User: The target is tRNA 2-thiouridine synthesizing protein A from Gammaproteobacteria.

Target sequence: MDSSQLKIVTIDAIGQPCPMPLLMLKRALKANSITETKFHLISSDENSEVDILRYCQLHHLQCRFQMISDHEFHYEIAQNMQD

Starting antibody Fv, numbered sequentially along each chain: VH: EVKLHQSGAELVNPGASVKISCKAPGYFSSDIWIEWVKQRPGHGLEWIGEILLKYGYANYNEKFKDKATFTADTSSNTAYMQLSSLTSDDSAVYYCAKLGYDYWGQGTTVTVSS VL: DIELTQSPSSMYASLGERVTITCKASQDVDLDINWFQQKPGKSPKTLIYHADKLEDGVPSRFSGSGSGQDYSLIISSLEFEDMGIYYCLQDEKFPLTFGGGTKLELK

Backbone model:
């Protein structure tokens, strides 16, 4: 599956404490087609991992987590291709 | 079908404890939440709580916080629920499920003798 | 806690009939509704997630709809294998709560 054709929506939640990163993700998901969009969420709150992973699992979304630093966490979120 | 595997049925005395296991396939990522659900005969379904296997982080329904304790073993992809101070109200089928509910365990029947 | 009220609590229906089961939440649950089918002696089986998304392997005669506080599960043409108990579940706010169930029986 070639995801290079997907629109990328970046969600900048730096400086936003939980639960704001999740709420911003939910808003972006409502505004964009999940079949055409890959989401890149950036958070500075280490507790965002728990919220984002849980939400993605609940809604059958793929989520790739990467810690860039102690204060910068990245999430790549897309439609689950094996669902 | 791929399913979660739960430990077998338990017949126990009042006041005892029981520990139920829920094993996910070894190829599942440990980044999954396991949900625990109670079903009494004729009473529908109740959410007990959940645990994230990777970190052992748990969320409990307040109703069950003094009854149930969750643990996890990431090396075996297994979640555990311990029920303490058992009474007849704890007699039920207990299910585990992966959050998203695409995979369920087969259920574990707990019977508390009178 | 968010209360989910399912209607009807039980019903009889004929093969080929369109069946609608409703789930009313005590507050807005923002499409975080799942629907399950449970047959006697078996684990629940997910039919619908996120209010209207069909789970893989579930027949297309099942569909979900709704928003806010009001949600429905629809079986477009009832089949013998559809007997069982149907539950809704909300995951908008802790604690997660289930509806009381709807028992569906064939005439």
């Amino acid at each position: 599956m070639d995801s290079s054709q997907l629109k990328i929506v970046t969600i900048d939640a730096i400086g936003q404490p939980c639960p704001m990163p999740l709420l911003m993700l939910k808003r972006a998901l409502k505004a964009n087609s999940i079949t055409e969009t890959k989401f890149h969420l950036i958070s500075s709150d280490e507790n965002s991992e728990v919220d984002i992973l849980r939400y993605c699992q609940l809604h059958h979304l793929q989520c790739r987590f990467q810690m860039i630093s102690d204060h910068e966490f990245h999430y790549e979120i897309a439609q689950n291709m094996q669902d | 079908e791929v399913k979660l595997h739960q430990s077998g049925a338990e017949l126990v005395n009042p006041g005892a404890s029981v520990k139920i296991s829920c094993k996910a396939p070894g190829y599942f990522s440990s980044d999954i939440w396991i949900e625990w659900v109670k079903q009494r005969p004729g009473h529908g379904l109740e959410w007990i709580g959940e645990i994230l296997l990777k970190y052992g982080y748990a969320n409990y329904n307040e109703k069950f916080k003094d009854k149930a304790t969750f643990t996890a073993d990431t090396s075996s992809n297994t979640a555990y629920m311990q029920l303490s101070s058992l009474t007849s109200d704890d007699s039920a089928v207990y299910y585990c499920a992966k959050l998203g509910y695409d995979y369920w365990g087969q259920g574990t029947t707990v019977t508390v003798s009178s | 806690d968010i209360e989910l009220t399912q209607s009807p609590s039980s019903m009889y229906a004929s093969l080929g009939e369109r069946v609608t089961i409703t789930c009313k939440a005590s507050q807005d649950v923002d499409l975080d509704i799942n629907w399950f089918q449970q047959k006697p002696g078996k684990s629940p089986k997910t039919l619908i997630y996120h209010a209207d998304k069909l789970e893989d392997g579930v027949p297309s005669r099942f569909s979900g709809s709704g928003s806010g506080q009001d949600y429905s599960l629809i079986i477009s043409s009832l089949e013998f294998e559809d007997m069982g108990i149907y539950y809704c579940l909300q995951d908008e706010k802790f604690p997660l709560t289930f509806g009381g169930g709807t028992k569906l029986e064939l005439k």

Model: Every structure and binding effect described here is computed, not measured.

User: Briefly, what does the first trial, VH L99R, do to binding?

Model: It greatly impairs predicted binding. In CDR-H3, VH Leu99 lies against target Arg54, Gln57 and Leu58. The variant cannot be placed reliably, but arginine plausibly suits this partly nonpolar spot poorly. The starting design remains the incumbent, the best so far.

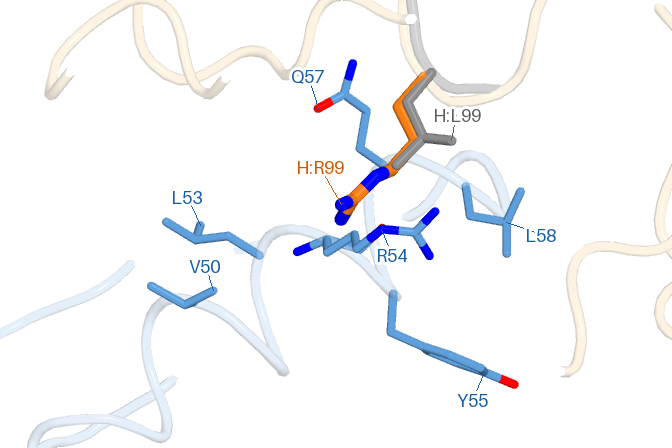
VH L99R near target Arg54, Gln57 and Leu58, with the old side chain gray, the new orange and target residues blue. Each close-up shows one of several predicted models, with close polar atoms joined by dashes; some don't hold up in repeat predictions, and the text doesn't count them.

User: Could VH I32G and L99M with VL Y49V cost the binder some grip?

Model: Yes, the predicted grip loosens. The original side chains meet target Arg54, Gln57, Leu58 and His60. Shrinking or reshaping them may spoil that fit, though no dependable structure shows how.

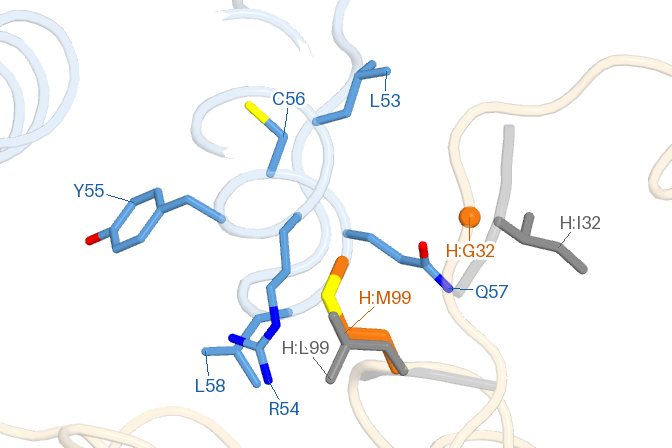
VH L99M and I32G near target Arg54, Gln57 and Leu58.

User: Pick the word for binding with VH G100A: stronger or weaker?

Model: Much stronger, as predicted. VH Ala100 keeps the backbone hydrogen bond to target His60, and its added methyl meets target Leu58, probably filling a small nonpolar gap. VH Lys98 and Tyr101 also gain contact with target Gln57, while VH Ile32 and Trp33 stop packing there. This becomes the incumbent.

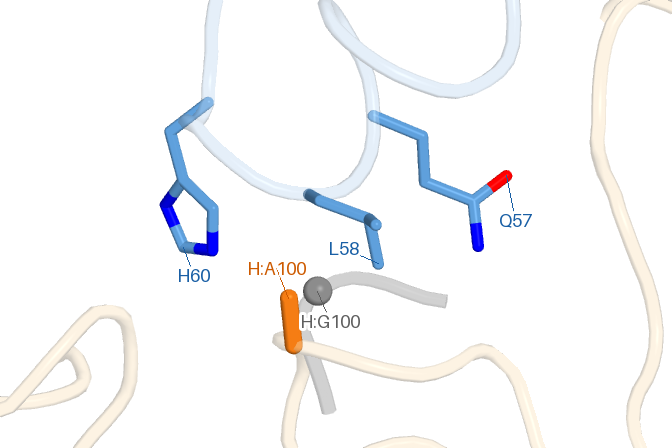
VH G100A beside target Gln57, Leu58 and His60.

User: Briefly: VH Y57R plus Y101F, and binding?

Model: They impair it severely in the prediction. VH Tyr57 rests on target Val50, and VH Tyr101 on target Gln57 and His60. With no trustworthy placement, I cannot separate the added charge from the lost hydroxyl.

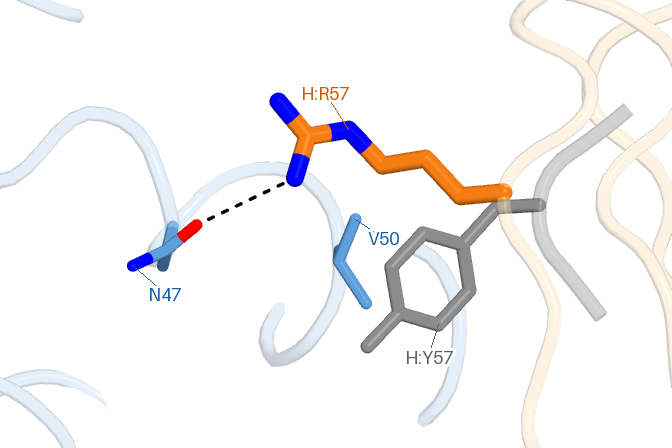
VH Y57R near target Asn47 and Val50.

User: Could VH Y101D with VL Y49F loosen the hold?

Model: Yes, the modelled hold loosens sharply. Both tyrosines touch target His60, and VL Tyr49 hydrogen-bonds to it. Removing one ring and the other's hydroxyl may leave that histidine poorly held, although the variant's position is uncertain.

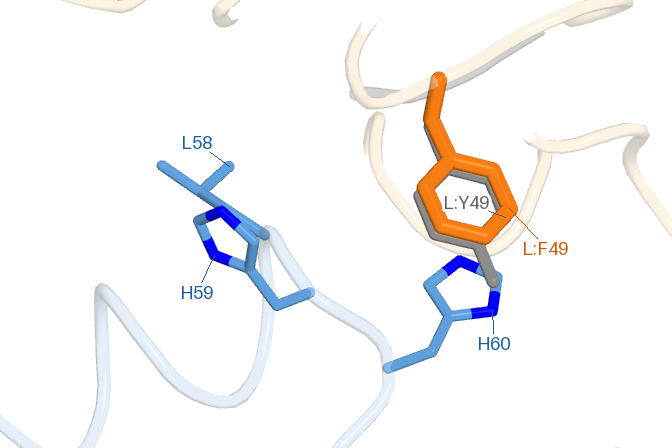
VL Y49F near target Leu58, His59 and His60.

User: Stronger or weaker with VH L99V plus VL Y49I and D91G?

Model: Far weaker, by prediction. VH Leu99 and VL Asp91 contact target Leu58, while VL Tyr49 holds target His60. No reliable complex emerges, but all the replacements are smaller and may fall short.

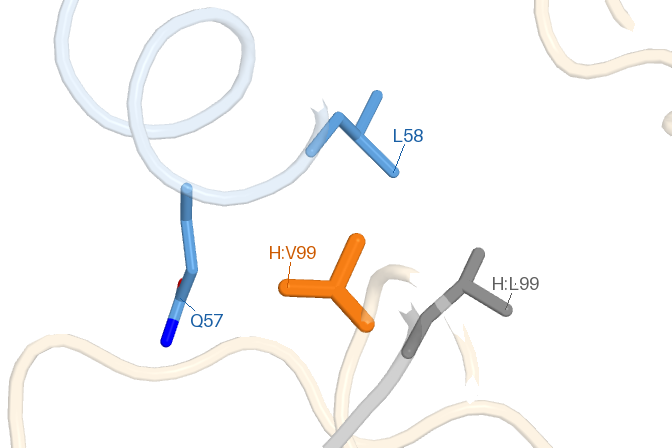
VH L99V beside target Gln57 and Leu58.

User: In short, what do VH W33Y and Y57H with VL V29I do to binding?

Model: They improve predicted binding. Both old VH rings lean on target Val50, whereas VH Tyr33 and His57 each hydrogen-bond to target Glu49, whose carboxylate is a good acceptor. VH Tyr33 also reaches target Leu53, and VH His57 target Met67. VH Asp31 gains contact with target Arg64 and Phe65, though VH Lys54 loses its salt bridge to target Glu49. VL Ile29 makes no lasting contact. The swaps share the credit and enter the incumbent together.

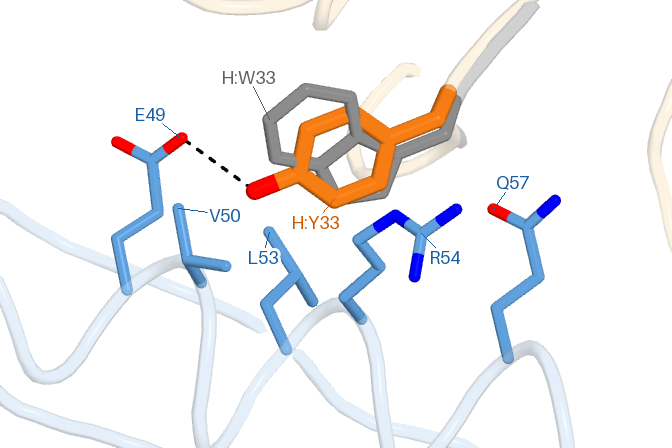
VH W33Y among target Glu49, Leu53, Arg54 and Gln57.

User: Could VH A100T and Y101T cost some grip?

Model: Yes, the computed grip loosens greatly. VH Thr100 retains alanine's contacts, but VH Thr101 loses tyrosine's packing against target Gln57 and its hydrogen bond to target Asn80. VH Leu99 also disengages. The missing ring, the bulkier neighbour or both may unsettle the loop.

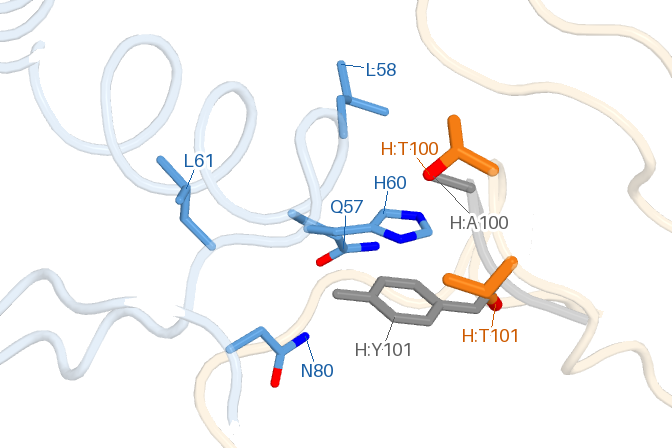
VH A100T and Y101T near target Gln57, Leu58, His60 and Asn80.

User: Which word fits VL L31D with D32N: stronger or weaker?

Model: Stronger, the prediction says, making this the incumbent. Before and after, VL position 31 has no stable contact and VL position 32 only grazes target His59, so the contacts do not explain the gain.

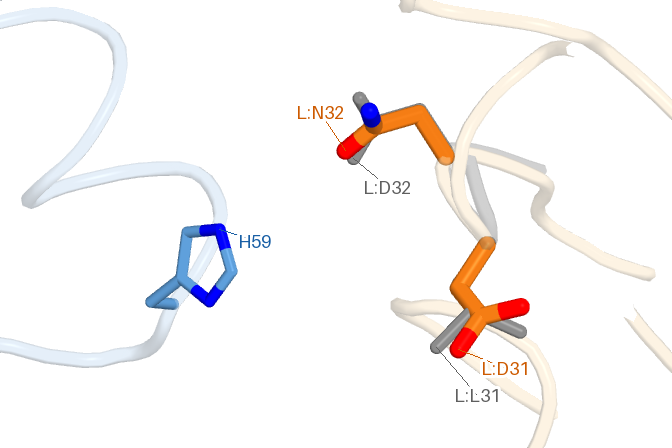
VL L31D and D32N near target His59.

User: Briefly: VH Y33F, H57Y and A100G, and binding?

Model: They impair it heavily, as modelled. Both hydrogen bonds to target Glu49 disappear, along with the methyl against target Leu58. The binder shifts, and VH Asp31 leaves target Arg64 and Phe65.

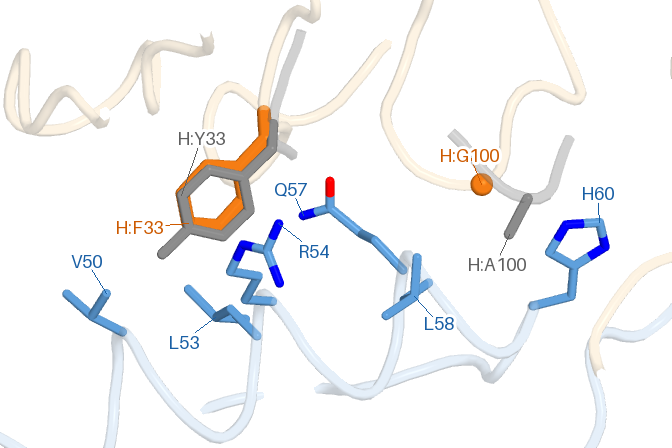
VH Y33F and A100G near target Arg54, Gln57, Leu58 and His60.

User: Could VH Y33F alone weaken the grip?

Model: Yes, the predicted grip is far looser. VH Phe33 keeps the packing against target Glu49, Leu53 and Arg54 and the backbone bond to target Gln57. Only the hydrogen bond to target Glu49 goes, suggesting that the hydroxyl matters greatly.

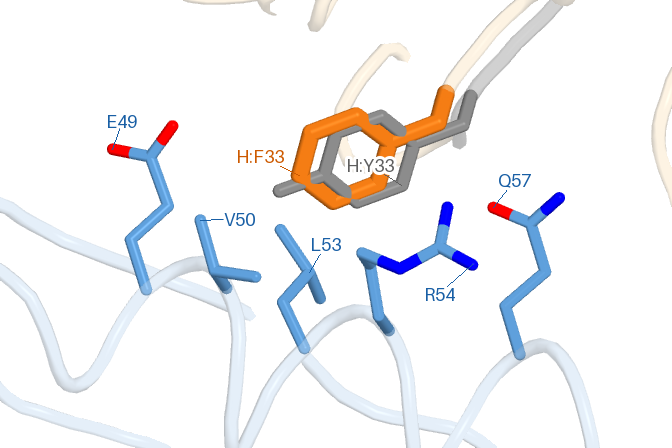
VH Y33F among target Glu49, Leu53, Arg54 and Gln57.

User: Pick the word for VH L99E: stronger or weaker?

Model: Much weaker, by computation. VH Leu99 covers target Leu58 and makes a backbone bond to target Gln57; the glutamate variant has no credible placement. Since arginine also fares badly, this site probably needs a nonpolar side chain.

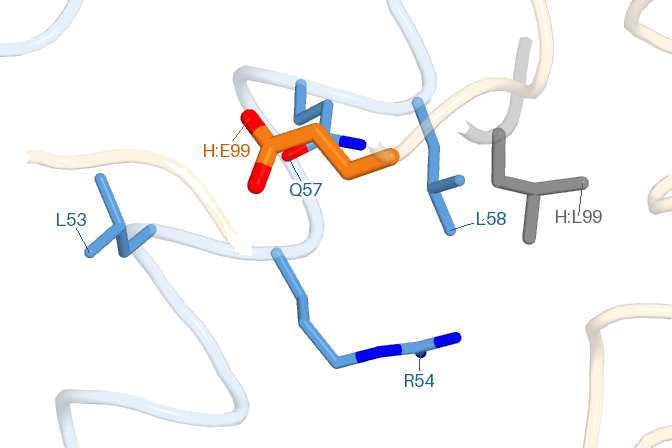
VH L99E near target Arg54, Gln57 and Leu58.

User: In brief, how does VL E55N affect binding?

Model: No appreciable effect is predicted. Either side chain merely brushes target His60, so the charge seems to matter little. The incumbent keeps VL Glu55.

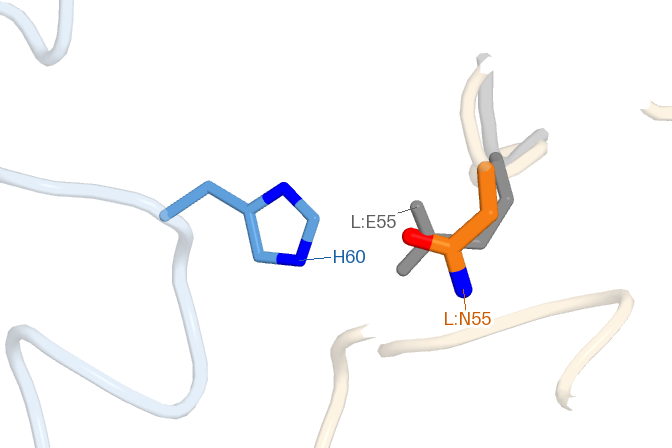
VL E55N beside target His60.

User: Could VH Y27E, L52F and N59D cost the binder some of its hold?

Model: Yes, much of its expected hold. VH Leu52 nestles among target Glu49, Leu53 and Phe65, whereas phenylalanine, perhaps too bulky, meets only target Leu53. VH position 59 loses a faint touch on target Val50, and VH position 27 has no regular partner either way. No swap can be blamed alone.

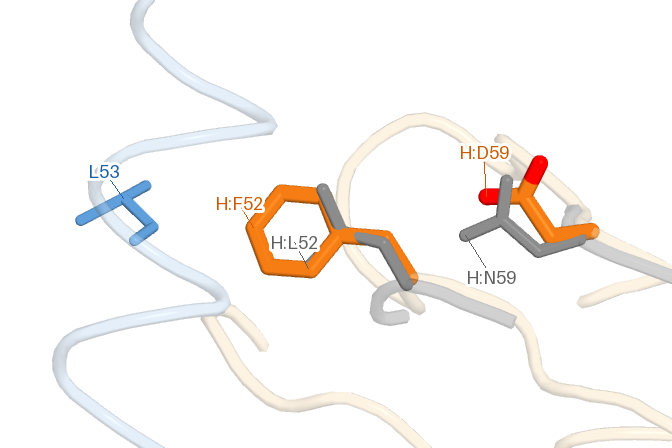
VH L52F and N59D with target Leu53.

User: Stronger or weaker with VH Y27H and Y55S plus VL F94V?

Model: Far weaker in the prediction. VH Tyr55 lies on target Phe65 and Met67 and bonds to the latter's backbone, while VL Phe94 covers target Val50 and Arg54. Their smaller replacements keep none of this, which likely explains the drop. VH position 27 stays unengaged.

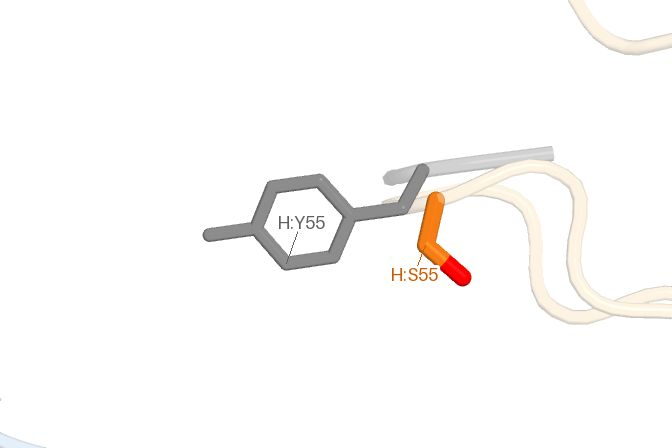
VH Y55S, with no target residue close enough to draw.

User: Briefly: VH L99V and Y103N with VL Y49M, and binding?

Model: They greatly impair modelled binding. VH Val99 loses target Gln57 and Leu58, and VL Met49 trades tyrosine's packing and hydrogen bond at target His60 for contact with target Leu58. Those losses probably outweigh that of VH Tyr103's glancing touch on target Gln82.

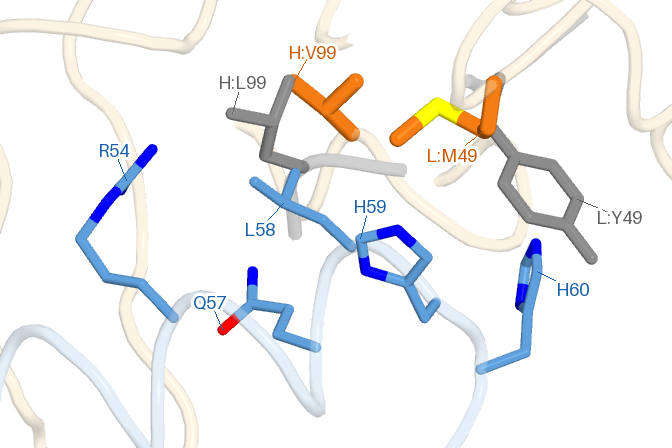
VL Y49M and VH L99V near target Gln57, Leu58 and His60.

User: Could VH A100G with VL K53N and K93E loosen the grip?

Model: Yes, the computed grip loosens. Glycine gives up target Leu58, and VH Tyr101 comes off target Gln57 and His60, largely reversing the contact changes seen with VH G100A. Neither VL position holds the target, so the missing methyl is the likeliest cause, though this trial does not isolate it.

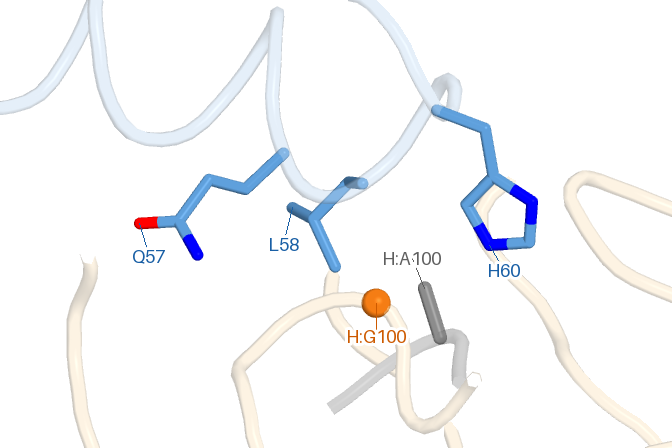
VH A100G beside target Gln57, Leu58 and His60.

User: Which word fits VH D31E, Y55M and N59S: stronger or weaker?

Model: Much weaker, as predicted. VH Asp31 and Tyr55 hydrogen-bond to the target backbone at Phe65 and Met67, respectively. Their replacements only skim the target, perhaps because glutamate is too long and methionine lacks the ring and hydroxyl. VH Ser59 finds no firm contact, and VH Tyr33 loses its bond to target Glu49.

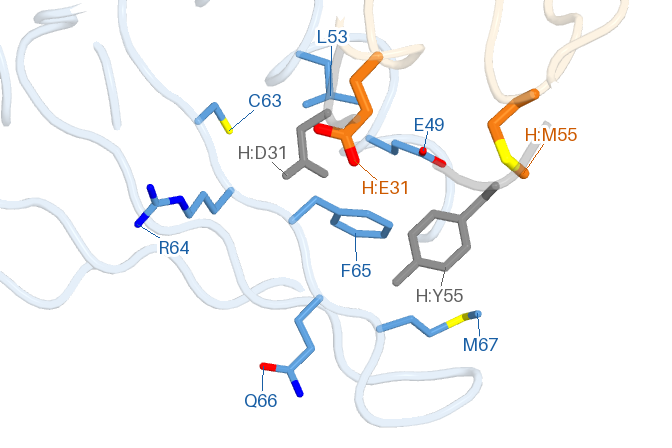
VH D31E and Y55M near target Glu49, Arg64, Phe65 and Met67.

User: Which design comes out best overall?

Model: The incumbent carrying VH W33Y, Y57H and G100A with VL V29I, L31D and D32N. It is predicted to bind far better than the start, with a confidently modelled interface.

Its sequence: VH: EVKLHQSGAELVNPGASVKISCKAPGYFSSDIYIEWVKQRPGHGLEWIGEILLKYGHANYNEKFKDKATFTADTSSNTAYMQLSSLTSDDSAVYYCAKLAYDYWGQGTTVTVSS VL: DIELTQSPSSMYASLGERVTITCKASQDIDDNINWFQQKPGKSPKTLIYHADKLEDGVPSRFSGSGSGQDYSLIISSLEFEDMGIYYCLQDEKFPLTFGGGTKLELK

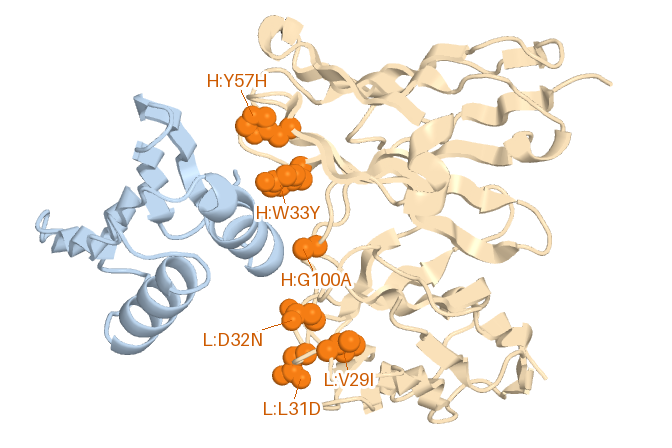
The whole final complex, with the target pale blue, the binder pale orange and side chains that differ from the start as orange spheres.

User: What does this target want from a binder?

Model: Around target Gln57, Leu58 and His60, the predictions favor close nonpolar packing from VH Leu99 and the small VH Ala100, flanked by VH Tyr101 and VL Tyr49. At target Glu49 they favor rings that donate hydrogen bonds, VH Tyr33 and His57. Along the target strand from Arg64 to Met67, they favor backbone bonds from VH Asp31 and Tyr55, with VH Leu52 packed alongside. Target Arg54 takes a salt bridge from VH Glu50 and aromatic cover from VL Phe94.

The evidence is clearest at VH positions 33, 99 and 100, where single swaps isolate the effect; the rest relies on combined swaps or modelled contacts. The predictions argue against dropping the hydroxyl at VH 33, placing either charge at VH 99, returning to glycine at VH 100, or trading the contacting aromatic rings for small side chains.